# Recognition of a PemK/MazF toxin by a nanobody

The target was a PemK/MazF family toxin from a type II toxin-antitoxin system of a Deltaproteobacteria bacterium. Its binding site spanned strands and neighbouring loops, and the binder was a 121-residue nanobody. All structures and binding effects described here were computed, and none were measured.

Target sequence: MHPAARKTVAEGAASLAPPVLPLKRGALHWVSLDKRRPAVILSPEIRNRLANDVIIVPCSTSARAMTWHVQLQRGEAGLSHACMAKCEQIATVPKSWDDPEELGRLSPGRMREVELAVLSALGILVPGVAP

Starting nanobody: QVQLVESGGGLVQAGGSLRLSCAASGFTFSLNQMRWYRQAPGKEREWVAAINPGGDRTYYADSVKGRFTISRDNAKNTVYLQMNSLKPEDTAVYYCNVDVMSPYAPGERYWGQGTQVTVSA

A model of the two together, with the target as the first chain:
Amino acid sequence: MHPAARKTVAEGAASLAPPVLPLKRGALHWVSLDKRRPAVILSPEIRNRLANDVIIVPCSTSARAMTWHVQLQRGEAGLSHACMAKCEQIATVPKSWDDPEELGRLSPGRMREVELAVLSALGILVPGVAP
Amino acid sequence: QVQLVESGGGLVQAGGSLRLSCAASGFTFSLNQMRWYRQAPGKEREWVAAINPGGDRTYYADSVKGRFTISRDNAKNTVYLQMNSLKPEDTAVYYCNVDVMSPYAPGERYWGQGTQVTVSA
Repeated sequence: MHPAARKTVAEGAASLAPPVLPLKRGALHWVSLDKRRPAVILSPEIRNRLANDVIIVPCSTSARAMTWHVQLQRGEAGLSHACMAKCEQIATVPKSWDDPEELGRLSPGRMREVELAVLSALGILVPGVAP
Repeated sequence: QVQLVESGGGLVQAGGSLRLSCAASGFTFSLNQMRWYRQAPGKEREWVAAINPGGDRTYYADSVKGRFTISRDNAKNTVYLQMNSLKPEDTAVYYCNVDVMSPYAPGERYWGQGTQVTVSA
């Protein structure tokens, strides 16, 4: 009896949801935080698929490098400018269908650097890796 | 100084086609992902399509997939939206969009003024 209500719910939920996605660990996306920022998807794909949010590391152009930062280069992973992944600023953000497309992806080696920087920010020592 | 100027909108009957253009300036166009959004009266602005800097990866909302094609010409600093098989539901103001970082202005989201597309039954 209410096809408009069901159609609206289905279209709103399905037609605007992540079309090429699941959200991939190591992909960059523009996100709305305090500002529009590139962010690295940190959470694993299964969590990204099942949860209403994702865990990210935001990027900033104005940071002094610390062991918990990873300097990303102009042209890397779709970035138009060099910026710093601030791995101490781990955040959970809602999945947004406003910007479902990825900007680009970090190489596996660069993503490993992000992972180690996150552990450094948490004070977690990895065997065989200098503190 | 970022400027985005859309054009190519108009009135068209259902089943028709239009090609939108967005001329861009004030940033390094070839290094930035570009997007199209649309906003129908009384509705929130919604994402339509996106294209990576190189033009070899494109993304579409499910509602337009198979009917709309996004493309870009980096030599002309222009992004396009080819709209085929238009439906009355496609009636909206269409906006070009870019997010830009610079050393002096952290991420800013920019919009053009939009171009009206009206699809009559």

Residues are numbered sequentially along each chain, without an antibody scheme. The target offered an acidic loop (Asp98 to Glu102), a basic stretch (Lys35 to Arg37), and a mixed surface including Trp30, Pro38, Thr61 and His81.

In the starting design, the binder's Gln33, Arg35, Tyr37, Trp47, Arg57 and Arg109 formed hydrogen bonds or salt bridges with the acidic loop. From CDR3, binder Asp99 paired with target Arg36, and binder Met101 rested on the mixed surface. Each variant was made from, and compared with, the current lead, initially this design.

## 1. Q33K/G107N

In the model, Q33K/G107N seemed to diminish affinity greatly. Binder Gln33, in CDR1, had hydrogen-bonded to target Glu101 and lain against Leu103, while binder Gly107, in CDR3, had grazed target Trp30, Lys35 and Arg36. Lysine might look a natural partner for glutamate, but the variant had no reliable binding geometry, and neither change could be blamed separately.

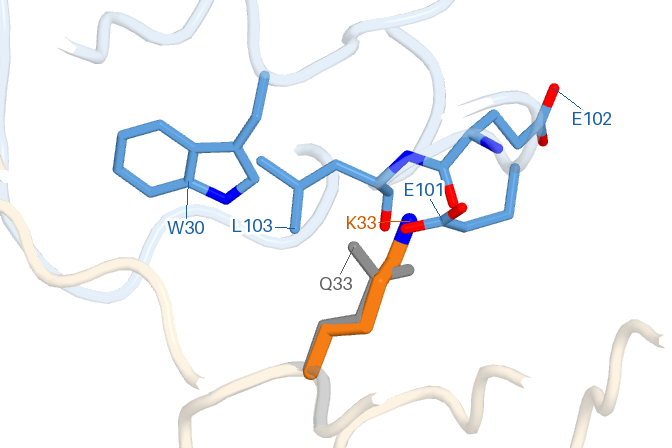
Q33K overlaid on the earlier pose, with the old side chain gray, the new one orange, and target Trp30, Glu101, Glu102 and Leu103 blue. Only one of the repeated predictions is pictured each time, with dashes for its possible hydrogen bonds; the text counts only contacts that most of the models share.

## 2. N32E/D99N

With N32E/D99N, the binder was expected to bind far less tightly. Its Asn32, in CDR1, had only brushed target Ser80, whereas its Asp99 had rested on target Trp30 and formed a salt bridge with Arg36. Asparagine keeps the shape of aspartate without the charge, so losing that bridge was a plausible cause, although the variant could not be placed with confidence and Glu32 may have contributed.

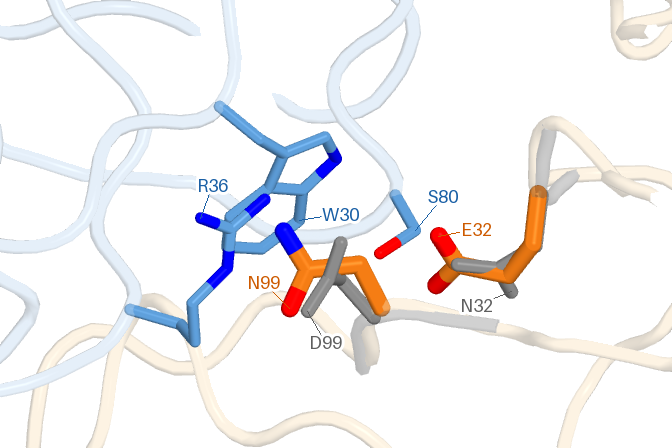
D99N and N32E overlaid on the earlier pose, with target Trp30, Arg36 and Ser80.

## 3. T58I

Applied to this binder, T58I was predicted to be neutral for binding. Neither threonine nor isoleucine at this CDR2 position kept in contact with the target. A backbone-to-backbone hydrogen bond appeared between binder Gly107 and target Arg36 without evident benefit, and the starting design remained the current lead.

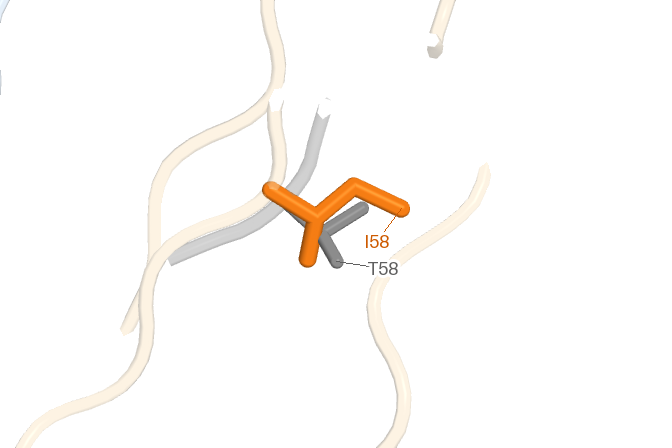
T58I, with the old binder overlaid on the new pose and no target residue near enough to draw.

## 4. R35E/S102E

R35E/S102E seemed to lower the computed affinity sharply, leaving no dependable pose. Binder Arg35, in CDR1, had formed salt bridges with target Asp99 and Glu101, while binder Ser102, in CDR3, had skimmed target Thr61 and His81. Reversing the charge beside the acidic loop probably turned attraction into repulsion, though that change was not tested alone.

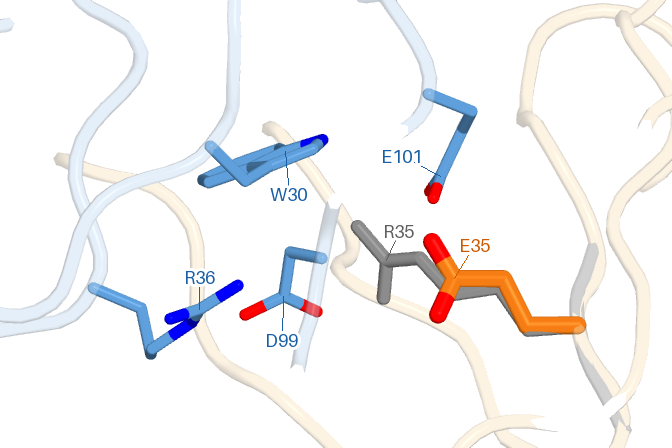
R35E overlaid on the earlier pose, with target Trp30, Arg36, Asp99 and Glu101.

## 5. T58I/A105S

With T58I/A105S, the binder was expected to bind more tightly, and this variant became the current lead. Its Ile58 still made no lasting contact, but Ser105 in CDR3 lightly touched target Thr61, where alanine had had no steady partner. The pose shifted, and binder Met101 gained packing against target Leu79, His81 and Cys83. Since T58I alone had been neutral, A105S probably mattered, by itself or in combination, perhaps by reseating the loop.

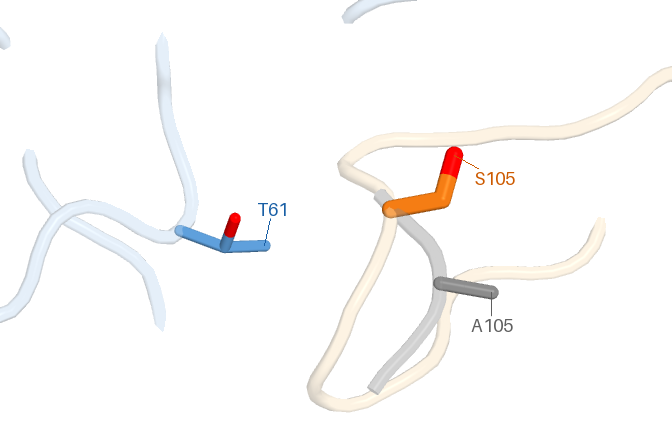
A105S, shown with target Thr61.

## 6. P53G/P106M

Applied to the current lead, P53G/P106M was predicted to be beneficial for binding, and both changes were carried forward. Binder position 53, in CDR2, had no persistent contact before or after. In CDR3, Pro106 had lain against target Lys35 and Arg37. Methionine gave up Lys35, kept Arg37 and reached target Pro38, Cys59, Ser60, Thr61 and Cys83. Binder Gln33 also gained a hydrogen bond to the backbone of target Glu102. The longer, flexible side chain probably filled space that proline could not, although a contribution from P53G remained possible.

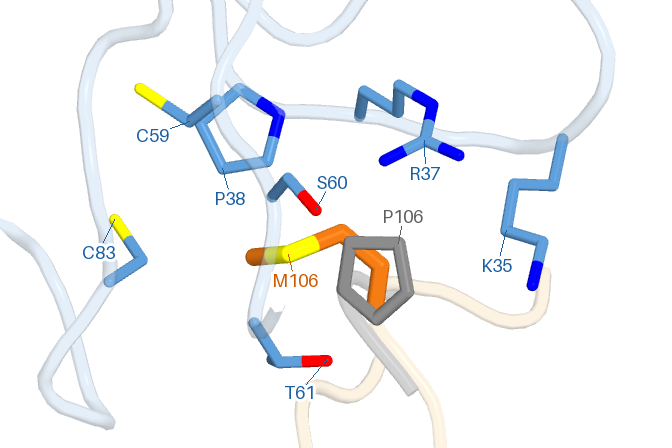
P106M, shown with target Lys35, Arg37, Pro38, Cys59, Ser60, Thr61 and Cys83.

## 7. G107A

G107A seemed to diminish the modelled affinity severely. The backbone of binder Gly107 had been hydrogen-bonded to that of target Arg36. Alanine lost this bond and pressed against target Trp30 instead, while binder Trp47 lost contact with target Leu21. Glycine permits close approaches and backbone angles that other residues disfavor, so even a methyl group may have been too much here.

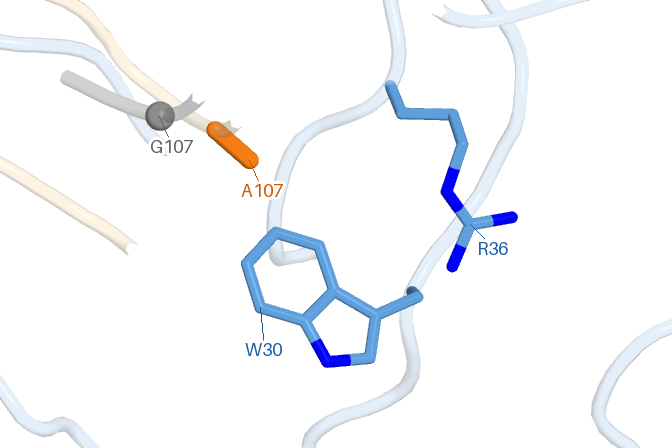
G107A, shown with target Trp30 and Arg36.

## 8. Y104S

With Y104S, the binder was expected to bind about as tightly, and the change was not kept. Neither residue at this CDR3 position engaged the target steadily, although binder Met106 picked up contact with target Lys35. The aromatic ring appeared dispensable despite belonging to a binding loop.

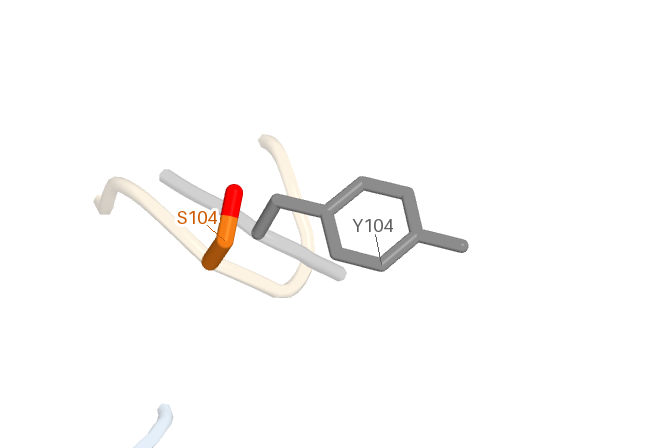
Y104S, with no target residue near enough to draw.

## 9. R35K/G107S

R35K/G107S was predicted to be strongly detrimental to binding. Lysine at binder position 35 preserved the salt bridges to target Asp99 and Glu101. Binder Ser107 lay against target Trp30 and Arg36 but lacked glycine's backbone hydrogen bond. The pose moved, and binder Gln33 lost its hydrogen bond to target Glu101. New contacts from binder Tyr37 and Tyr59, to target Asp99 and Glu102 respectively, did not compensate. The resemblance to G107A pointed toward the serine without clearing the lysine.

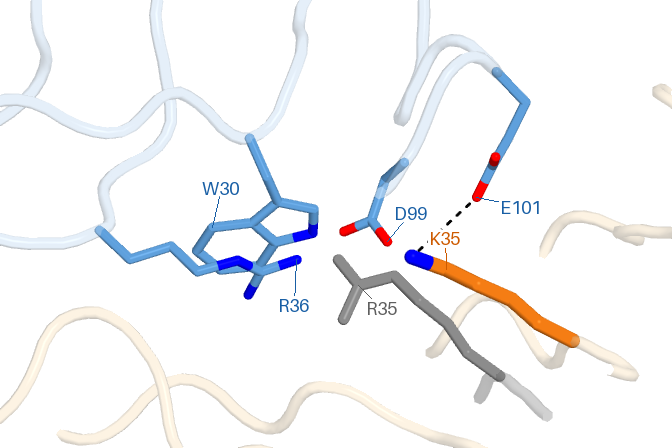
R35K, shown with target Trp30, Arg36, Asp99 and Glu101.

## 10. N32Q/R109Y

N32Q/R109Y seemed to cause a large fall in predicted affinity. Binder Asn32 had made only glancing contact with target Ser80, and binder Arg109, in CDR3, had lain against target Arg36 despite their like charges. No trustworthy pose emerged, and these contacts did not explain the loss. The arginine's charge may have mattered, since it had paired with target Asp99 in the starting design.

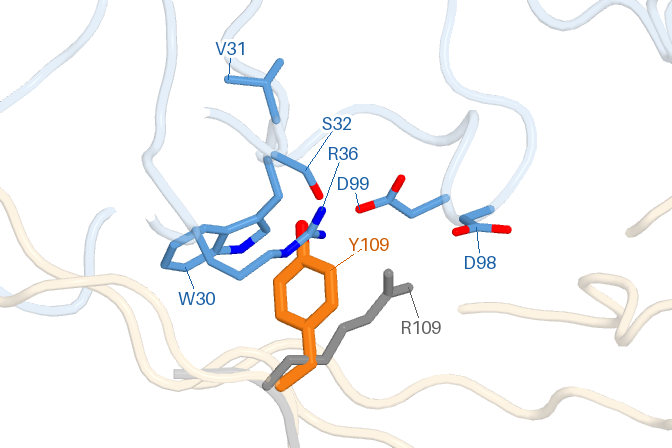
R109Y overlaid on the earlier pose, with target Trp30, Arg36, Asp98 and Asp99.

## 11. Q33R

With Q33R, the binder was expected to bind much less tightly. Its Gln33 had hydrogen-bonded to target Glu101 and the backbone of Glu102 while resting on Leu103. With arginine, the arrangement of the complex became uncertain. Together with the earlier lysine variant, this single change suggested that glutamine's size and hydrogen-bonding geometry counted for more than a charge complementary to the acidic loop.

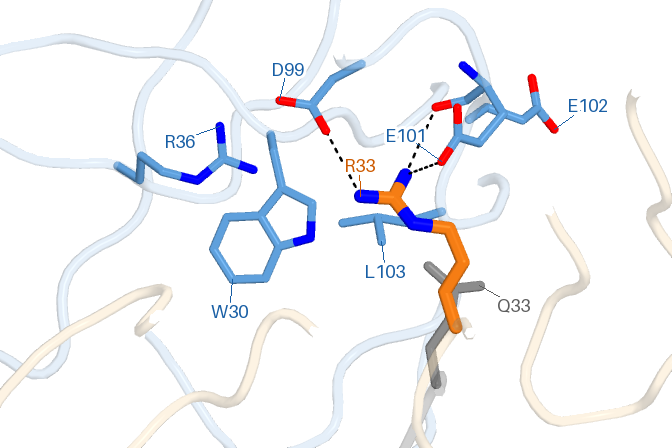
Q33R, shown with target Trp30, Arg36, Asp99, Glu101, Glu102 and Leu103.

## 12. R57Q/G107K

Applied to the current lead, R57Q/G107K was predicted to be highly detrimental, and it yielded no convincing pose. Binder Arg57, in CDR2, had only skirted target Glu102 and Gly104 in the lead, whereas binder Gly107 had held the backbone of target Arg36. Because alanine alone had been so costly at position 107, the much larger lysine was the likelier cause.

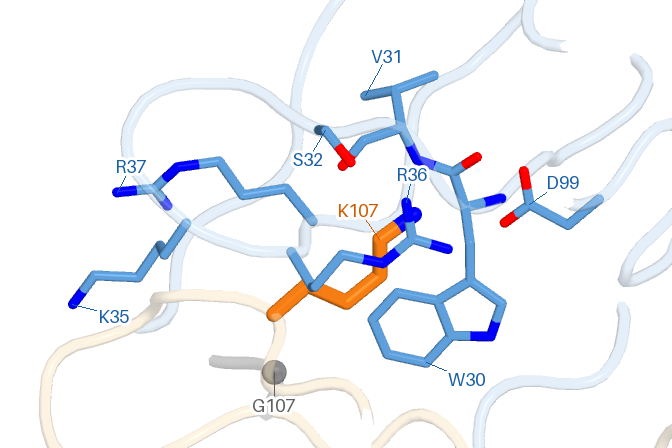
G107K overlaid on the earlier pose, with target Trp30, Lys35, Arg36, Arg37 and Asp99.

## 13. S102D/M106L

In the model, S102D/M106L seemed to diminish affinity. Binder Asp102 remained, like serine, at the fringe of target Thr61 and His81. Binder Leu106 lay only against target Lys35, abandoning the surface that methionine had covered. Binder Gln33 also lost its bond to the target Glu102 backbone, and binder Trp47 its contact with target Leu21. The branched, nonpolar leucine may have fitted poorly near target Ser60 and Thr61, although the changes were not separated.

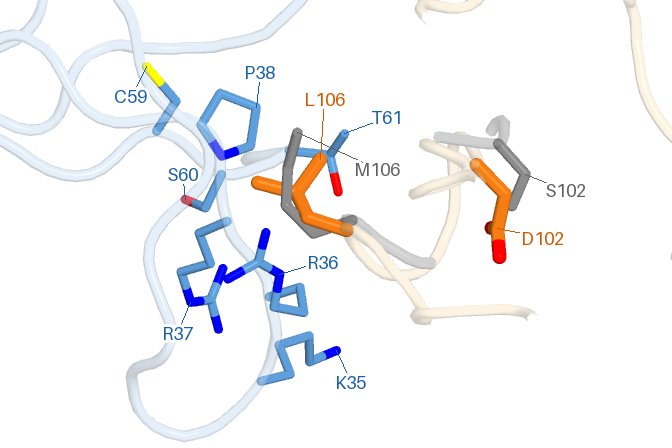
M106L and S102D, shown with target Lys35 to Pro38 and Cys59 to Thr61.

## 14. N32Y/R35V

With N32Y/R35V, the binder was expected to bind far less tightly, and its placement was unreliable. Valine could not replace the salt bridges from binder Arg35 to target Asp99 and Glu101, which offered a likely explanation. Tyrosine also added bulk where binder Asn32 had scarcely met target Ser80, and may have shared the blame.

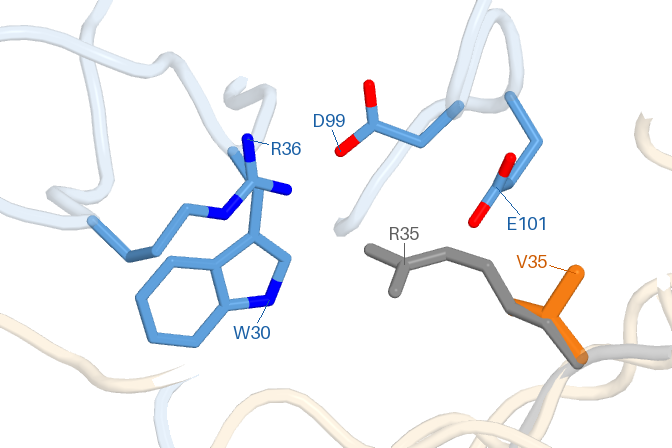
R35V overlaid on the earlier pose, with target Trp30, Arg36, Asp99 and Glu101.

## 15. D99Q

D99Q was predicted to be very detrimental to binding. Binder Asp99 had sat against target Trp30 and Arg36, forming a salt bridge with the latter, and glutamine gave no well-defined complex. Both amides tried here removed the negative charge, which suggested a need for the carboxylate. It may also have eased repulsion between target Arg36 and the binder's nearby Arg35 and Arg109.

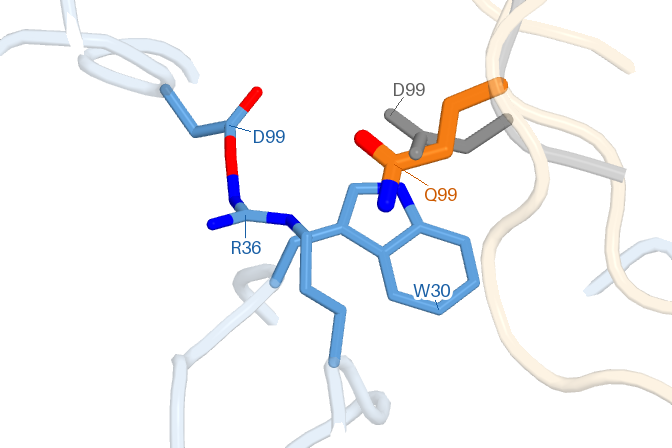
D99Q, shown with target Trp30, Arg36 and Asp99.

## 16. M106D

M106D seemed to enhance the computed affinity, and the change was kept. Where methionine had offered only packing, binder Asp106 formed salt bridges with target Lys35 and Arg37 and hydrogen bonds with Ser60 and Thr61, including the latter's backbone. The backbone of binder Ser102 also gained a hydrogen bond to target Thr61, while binder Trp47 lost contact with target Leu21. A short carboxylate apparently suited this cluster of positive charges and hydrogen-bond donors better than a nonpolar chain did.

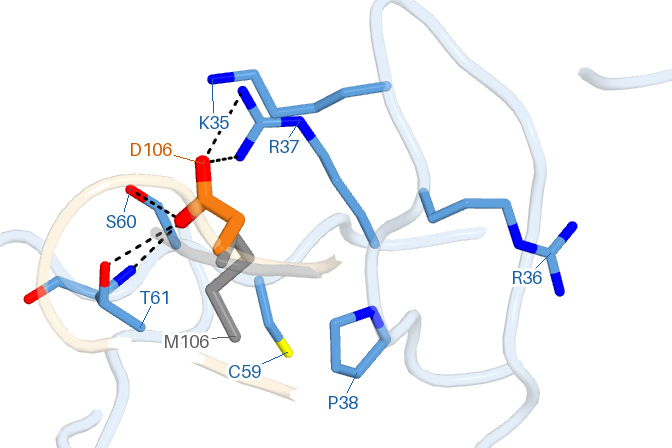
M106D, shown with target Lys35 to Pro38 and Cys59 to Thr61.

## The resulting design

Variant 16 was the best overall and was predicted to bind far better than the starting nanobody, with a confidently modelled interface. It carried P53G/T58I/A105S/P106D.

Final nanobody: QVQLVESGGGLVQAGGSLRLSCAASGFTFSLNQMRWYRQAPGKEREWVAAINGGGDRIYYADSVKGRFTISRDNAKNTVYLQMNSLKPEDTAVYYCNVDVMSPYSDGERYWGQGTQVTVSA

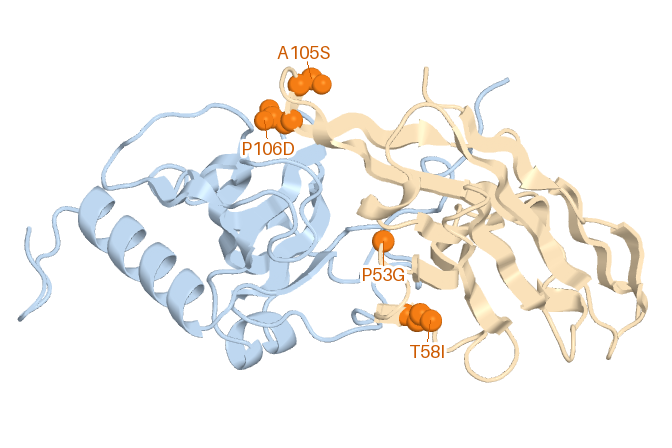
The whole final complex, with the target pale blue, the binder pale orange and side chains that differ from the start as orange spheres.

## What this target wants from a binder

Opposite the target's acidic loop, the predictions favored a neutral, hydrogen-bonding glutamine at binder position 33 and a positive side chain, arginine, at 35. The binder's Tyr37, Trp47 and Tyr59 supported this region but were never varied. Its Arg57 and Arg109 added salt bridges in the final model, and its Asn32 hydrogen-bonded to target Ser80, but none of these was changed alone.

Opposite the basic stretch, the predictions favored aspartate at binder position 99 for target Arg36, and aspartate at binder position 106 for target Lys35, Arg37, Ser60 and Thr61. They also favored glycine at binder position 107, where the two backbones met. Binder Met101 supplied nonpolar packing over target Trp30, Pro38 and Leu79, while binder positions 58 and 104 tolerated the substitutions tried.

The predictions argued against giving the binder a side chain at 107, a neutral amide at 99 or a long cation at 33. Less directly, they disfavored an acidic or nonpolar residue at 35 and leucine at 106. Complementary charge appeared to help only where the side chain also fitted the local geometry.